# Reading a Nanobody's Interface with a Micrococcales Antitoxin

The starting design is a 120-residue nanobody, modelled against helices and loops of an antitoxin Xre/MbcA/ParS-like toxin-binding domain-containing protein from Micrococcales.

Target: MDSTTFVQVMQEIGTAGLSQTEVARAVGASPRTVQTWAAGSNQPRGVRAQRLLDVRLMVQKLGDIYTAEGIRIWLHSRNEHLGLTRPIDRLSQGDVDEVLREVESLHGGW

Starting nanobody: QVQLQESGGGLVQPGGSLRLSCAASGLILSIVGMSWYRQAPGKERELVATTSPFRRSPQYADSVKGRFTISRDNAKNTVSLQMNSLKPEDTAVYYCNLRTLDGGGFYDYWGQGTQVTVSS

Here is the predicted structure of the unmutated complex.
Amino acid sequence: MDSTTFVQVMQEIGTAGLSQTEVARAVGASPRTVQTWAAGSNQPRGVRAQRLLDVRLMVQKLGDIYTAEGIRIWLHSRNEHLGLTRPIDRLSQGDVDEVLREVESLHGGW
Amino acid sequence: QVQLQESGGGLVQPGGSLRLSCAASGLILSIVGMSWYRQAPGKERELVATTSPFRRSPQYADSVKGRFTISRDNAKNTVSLQMNSLKPEDTAVYYCNLRTLDGGGFYDYWGQGTQVTVSS
């Protein structure tokens, strides 16, 4: 996947409602580094690339259910299925699979 | 303090209809979700229907899709559940749930429940 493709990934994530600061937190990068990915002047590699693609998958699935504002609220709110932790914090800890599993099995009202 | 009160339950024959309503009172901030749950004797409480200003469409349990409709009154903090083509399996206590967002976390408020009995 080249830098142009990651520009498109960043655009999709942004349209879904996440800021570059939130992306940086989720993938374990600085906001400045994420800005270079969005600009196409650099690209993520290794674990960061995989985490960014997982974030895109997550926002694609959430976008079928929630508006952009709903996605941000969900990411920043304590979730009982995640031990009353916030999904955005779990992503920053590398628990991407657990967050994706919760997205796949969304239960209860919100 | 938020209080929820369900109404509209009762006894109905199979194939009949009921409309449940949930009225909220008290100070209500940042509503993010409104839901109906039900609990039949000897079973765990289960989600029936949910809606939100931040969802694209309501969500329903598979067992009620096409028969039940959740709706909200945007002018009031009121949510309703229209239940059509009722079956004995729908017999349960129905609970309204209101979810609010406070300090980055969700708060759930529950009503006391209203009994729905579907029997010939």

Numbering runs sequentially along each chain, without an antibody scheme. Every structure and change in binding here is computed, not measured.

In the binder's CDR2 loop, Phe54, Arg55 and Arg56 lie along the target between Gly63 and Ile73. In CDR3, Leu101 and Phe106 meet target Ile73, while Gly104 hydrogen-bonds to target Arg78. All three binding loops reach the target's last residue, Trp110. This nanobody is our first working design, and all substitutions are in the binder.

## 1. R55I + G105V

Arg55 rests against target Tyr66, while Gly105 grazes target Arg78. Does R55I + G105V leave the nanobody binding better or worse?

Better, by prediction, so this variant becomes the working design. Ile55 touches target Ile65 as well as Tyr66, and Val105 stays peripheral. Binder Thr50 and Gln59 replace Leu47 against target Gly108. The added hydrophobic contact may explain the gain, but neither substitution is tested alone.

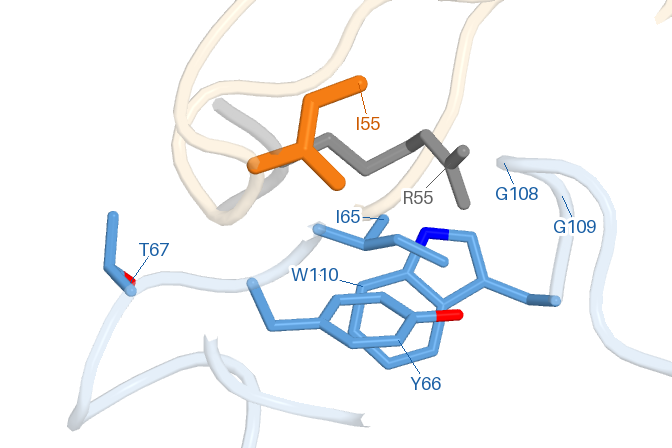
R55I near target Ile65 and Tyr66, with the old side chain gray, the new one orange and target residues blue. In every panel, a dashed line is a polar contact in that particular model; the text goes by what most predictions agree on, which may be fewer bonds.

## 2. V32A + S52T

Val32, in CDR1, lies against target Trp110 and hydrogen-bonds to it through the backbone; Ser52 only brushes it. Does V32A + S52T gain or lose affinity?

It loses a great deal of predicted affinity, and no reliable bound arrangement emerges. Alanine may cover too little of the tryptophan, though threonine could also contribute.

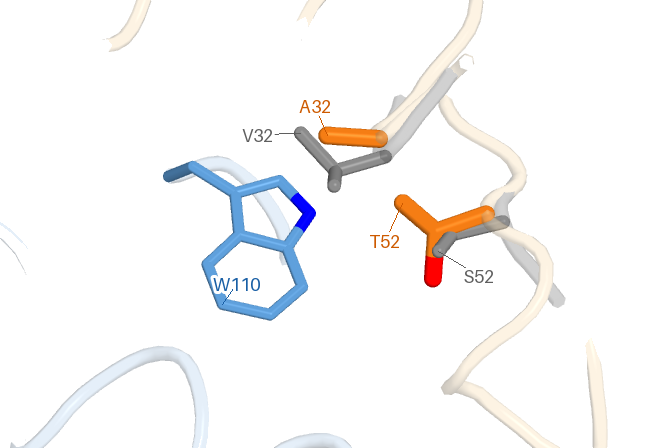
V32A + S52T laid onto the earlier design's pose, beside target Trp110.

## 3. F54L + R56T

Phe54 touches target Glu69, Gly70, Ile73 and Trp110, and its backbone bonds to target Thr67. Arg56 hydrogen-bonds to the target backbone at Gly63, Ile65 and Tyr66. Does F54L + R56T bind more tightly than the working design?

No, far less tightly in the model, which cannot place it with confidence. Shortening both side chains probably sacrifices packing and hydrogen bonds together.

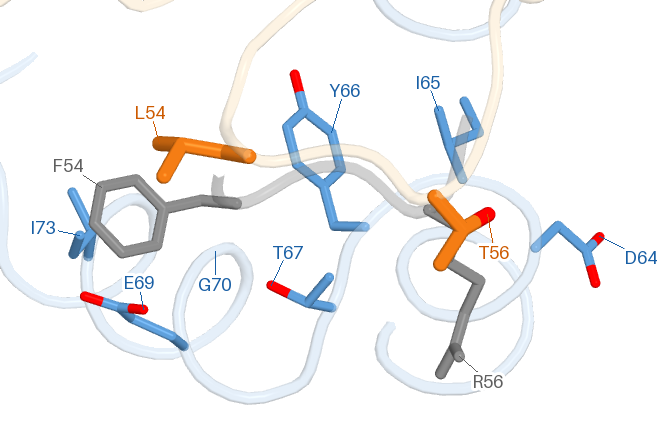
F54L + R56T with target Ile65, Tyr66, Thr67 and Ile73.

## 4. P53V

Pro53, in CDR2, makes only glancing contact with target Thr67. Does P53V enhance affinity?

No, predicted affinity is greatly diminished. Val53 has no stable contact, and the nanobody shifts. CDR3 gains contacts with target Trp74, Arg78 and His81, but binder Val32, Phe54 and Gln59 each lose an interaction. Proline restricts the backbone, so it likely helps by shaping the loop.

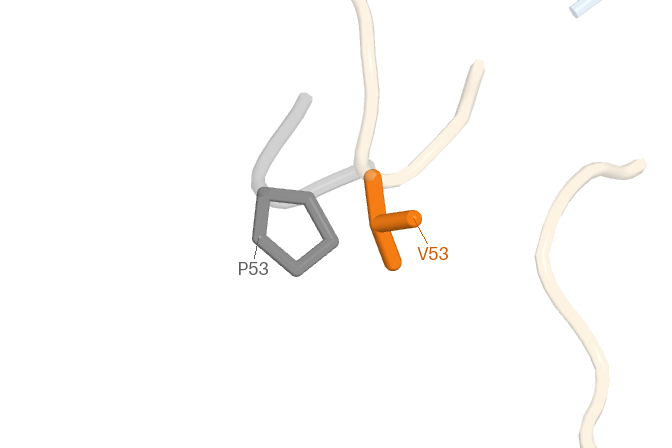
P53V, with no target residue close enough to be drawn.

## 5. P53L + R99Y

Pro53 skims target Thr67, while Arg99 in CDR3 leans on target Trp110 and hydrogen-bonds to its backbone. Would binding be better or worse after P53L + R99Y?

Much worse, the prediction says, with no dependable pose. Losing proline may suffice, and tyrosine may also fail to reproduce arginine's bond.

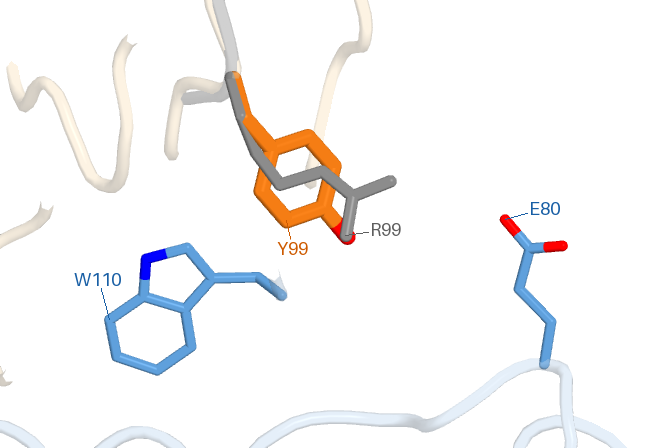
R99Y laid onto the earlier design's pose, near target Glu80 and Trp110.

## 6. P53S + F54T

Pro53 sits at the fringe of target Thr67, and Phe54 covers the target helix around Gly70. Tell me whether P53S + F54T leaves binding better or worse.

Far worse, as computed, and the placement is uncertain. Two small polar residues plausibly loosen the loop and remove its hydrophobic face.

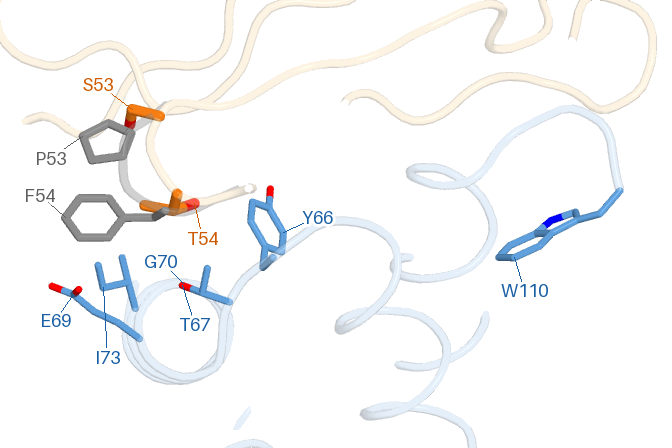
P53S + F54T with target Thr67, Glu69, Gly70 and Ile73.

## 7. R56I + F106W

Arg56 bonds to the target backbone, and Phe106 nestles among target Ile73, Ser77 and Trp110. Does R56I + F106W gain or lose affinity?

It is predicted to lose heavily, without a convincing pose. Isoleucine's side chain cannot hydrogen-bond, and tryptophan may be too large; either could be responsible.

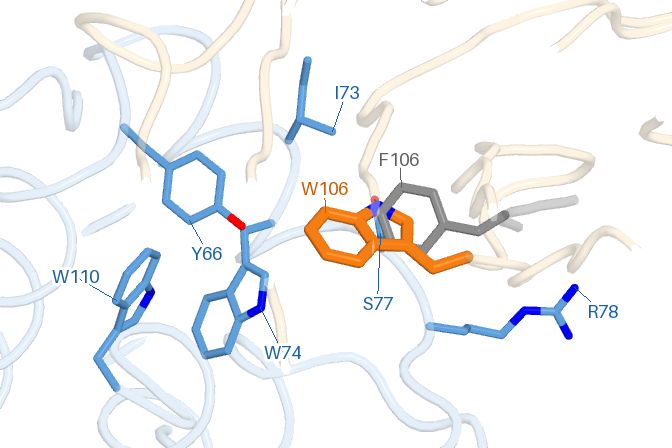
F106W among target Ile73, Trp74, Ser77 and Trp110.

## 8. S52G + F54L

Ser52 hardly reaches target Trp110, whereas Phe54 touches both it and the target helix. Does S52G + F54L bind more tightly?

No, modelled binding is much weaker. Leu54 keeps the backbone bonds and helix contacts but misses target Trp110, and Gly52 makes no lasting contact. The nanobody shifts, adding Phe106 contacts while losing target Gly108 and Val32's hydrogen bond. Shorter reach, a floppier loop or both may be at work.

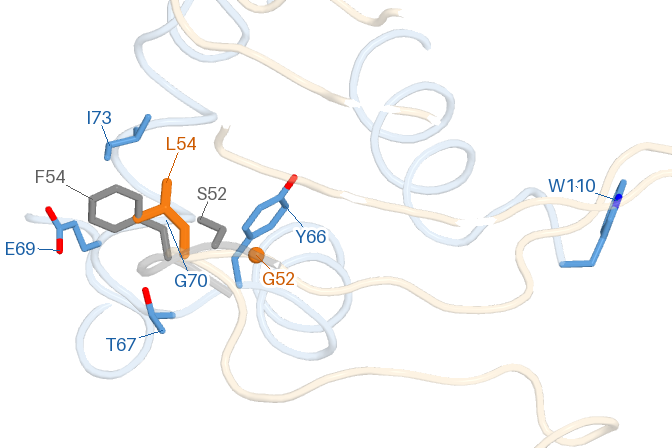
S52G + F54L with target Thr67, Ile73 and Trp110.

## 9. F54Q + R56A

Phe54 and Arg56 together hold the stretch around target Tyr66 and Thr67. Does F54Q + R56A show enhanced affinity?

No, computed affinity is sharply diminished, and no pose is trustworthy. Polar glutamine probably replaces the ring poorly, while alanine offers no side-chain hydrogen bonds.

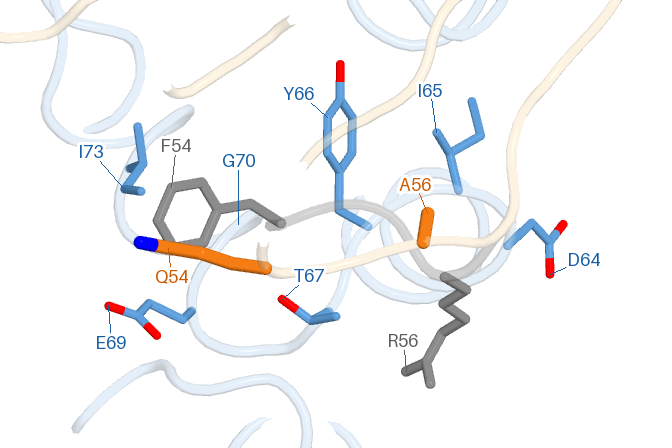
F54Q + R56A laid onto the earlier design's pose, near target Ile65, Tyr66 and Ile73.

## 10. G33N + I55W

Gly33, in CDR1, grazes target Trp110, and Ile55 lies against target Ile65 and Tyr66. Would the nanobody bind better or worse after G33N + I55W?

Far worse, by prediction, with its position unresolved. Both substitutions add bulk, so crowding at either site is plausible.

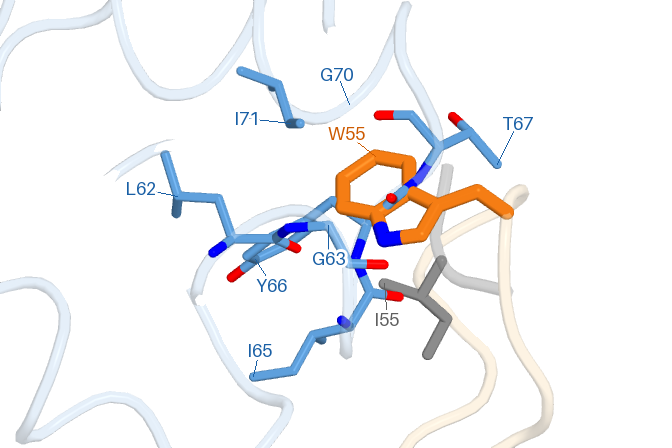
I55W laid onto the earlier design's pose, near target Ile65, Tyr66 and Thr67.

## 11. F54I + G104R

Phe54 sits on the target helix, and Gly104 bonds backbone to backbone with target Arg78. Tell me whether F54I + G104R improves or worsens binding.

Predicted binding worsens greatly, leaving no credible pose. Branched isoleucine may fit badly where a flat ring lay, and the new arginine may repel target Arg78.

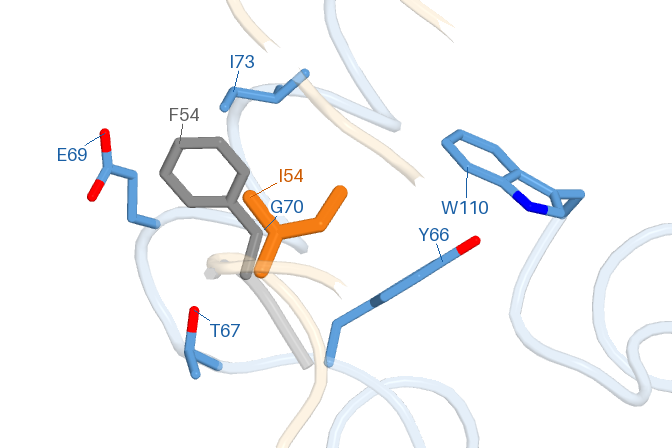
F54I with target Glu69, Gly70, Ile73 and Trp110.

## 12. F106H

Phe106 bridges target Ile73, Ser77 and Trp110. Does F106H gain or lose affinity?

It loses much of its predicted affinity. His106 keeps only target Ser77; elsewhere, binder Ile55 gains target Trp110 and binder Thr50 leaves target Gly108. A smaller, more polar ring apparently serves this hydrophobic patch poorly.

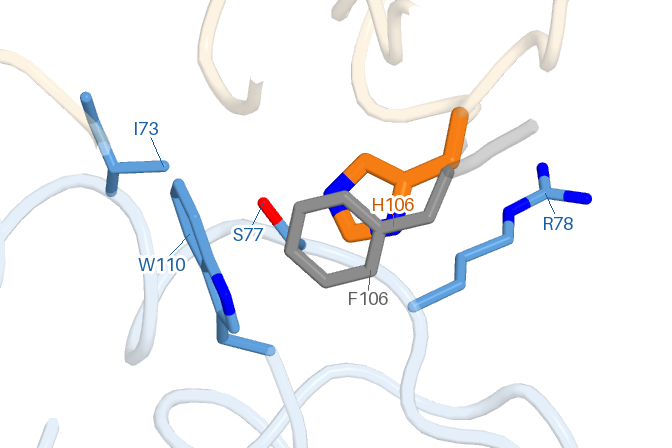
F106H with target Ile73, Ser77, Arg78 and Trp110.

## 13. L101F

Leu101 rests on target Ile73. Does L101F bind more tightly than the working design?

No, it is expected to bind far less tightly. Yet Phe101 retains target Ile73 and adds target Ser77, so the contacts do not explain the loss.

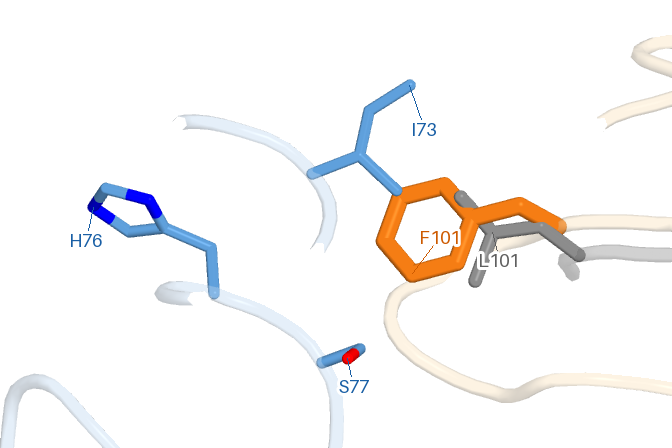
L101F beside target Ile73, His76 and Ser77.

## 14. G33S

Gly33 lies just within reach of target Trp110. Does G33S enhance affinity?

No, predicted affinity is comparable, and the working design keeps glycine. Ser33 touches the tryptophan just as lightly, suggesting room for a small side chain but little to gain from it.

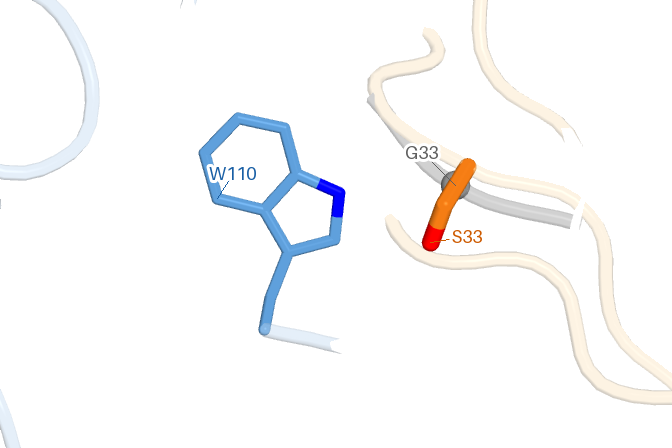
G33S beside target Trp110.

## 15. R56H

Arg56 touches target Ile65 and bonds to the target backbone at Gly63, Ile65 and Tyr66. Would binding be better or worse after R56H?

Better, in the model, and R56H joins the working design. His56 preserves those hydrogen bonds and fits against target Tyr66 and Thr67 as well as Ile65. Its compact polar ring seems to satisfy the exposed backbone while packing more closely than arginine.

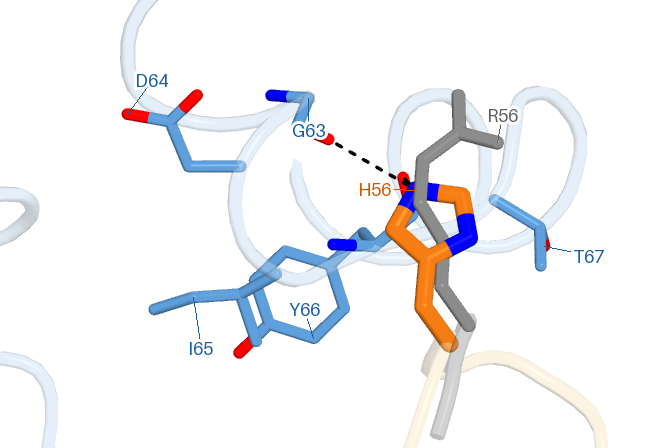
R56H with target Gly63, Ile65, Tyr66 and Thr67.

## 16. P53I

Pro53 still only brushes target Thr67. With His56 in place, does P53I leave binding better or worse?

Much worse, as predicted. Ile53 finds no steady partner. Binder Leu47 and Phe106 gain contacts, but Phe54 leaves target Glu69, and hydrogen bonds from Val32 to target Trp110 and His56 to target Gly63 disappear. Again, proline appears to position its neighbours.

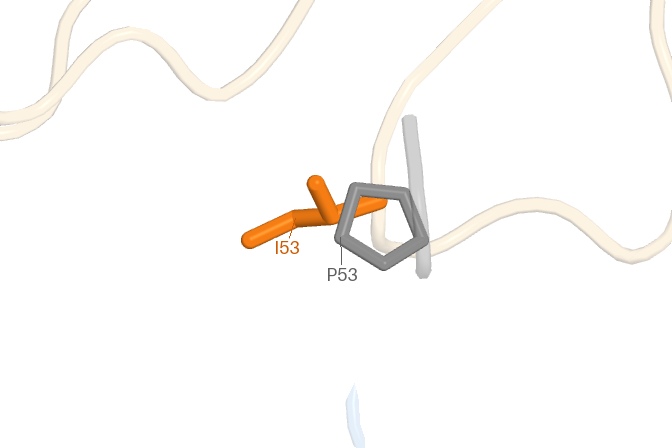
P53I, with no target residue near enough to be drawn.

## 17. F106D

Phe106 sits against target Ile73, Ser77 and Trp110. Tell me whether F106D gains or loses affinity.

Computed affinity falls steeply, and no clear pose remains. Burying a charge beside isoleucine and tryptophan is probably costly.

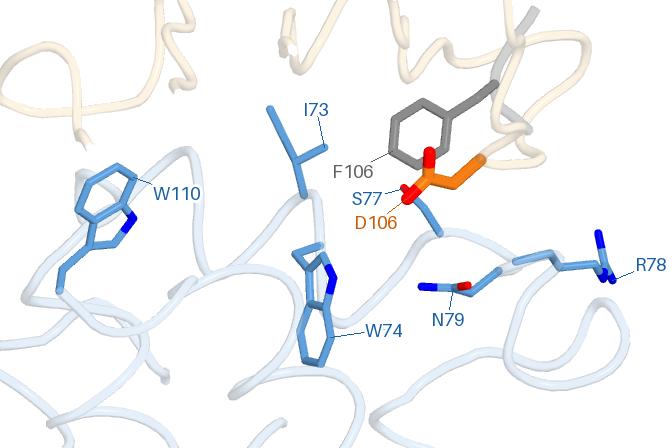
F106D among target Ile73, Ser77, Arg78 and Trp110.

## 18. V32D

Val32 meets target Trp110 through both packing and a backbone hydrogen bond. Does V32D bind more tightly?

No, far less tightly by prediction, and it cannot be reliably placed. The tryptophan likely needs a nonpolar neighbour here.

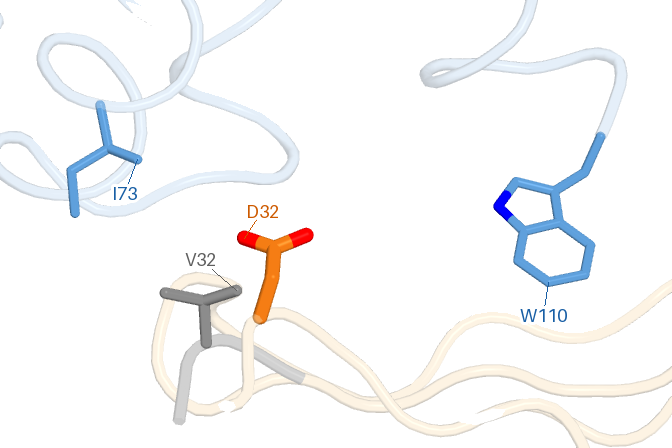
V32D near target Ile73 and Trp110.

## What the target wants

The best design carries R55I + R56H + G105V. It is predicted to bind far better than the start, with moderate confidence in its interface.

Final nanobody: QVQLQESGGGLVQPGGSLRLSCAASGLILSIVGMSWYRQAPGKERELVATTSPFIHSPQYADSVKGRFTISRDNAKNTVSLQMNSLKPEDTAVYYCNLRTLDGGVFYDYWGQGTQVTVSS

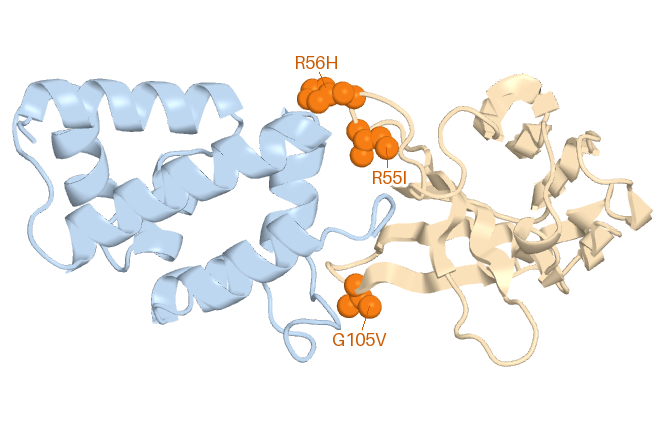
The final complex, with the target pale blue, the binder pale orange and the side chains changed by R55I + R56H + G105V as orange spheres.

The predictions favor a CDR2 that hydrogen-bonds along target Gly63 to Thr67. They favor proline at binder position 53, apparently for shape, and histidine at 56 for combined bonding and packing. Aromatic Phe54 and hydrophobic Ile55 also look preferable, although those positions change only alongside others, and Ile55 shares its credit with Val105.

Around target Ile73 and Trp110, the predictions favor the binder's nonpolar Val32, Leu101 and Phe106. Arg99 and the Gly104 backbone also contact the target, though neither is tested alone. What the predictions discourage is replacing Pro53, putting a negative charge at 32 or 106, making the ring at 106 polar, or enlarging Leu101 to phenylalanine.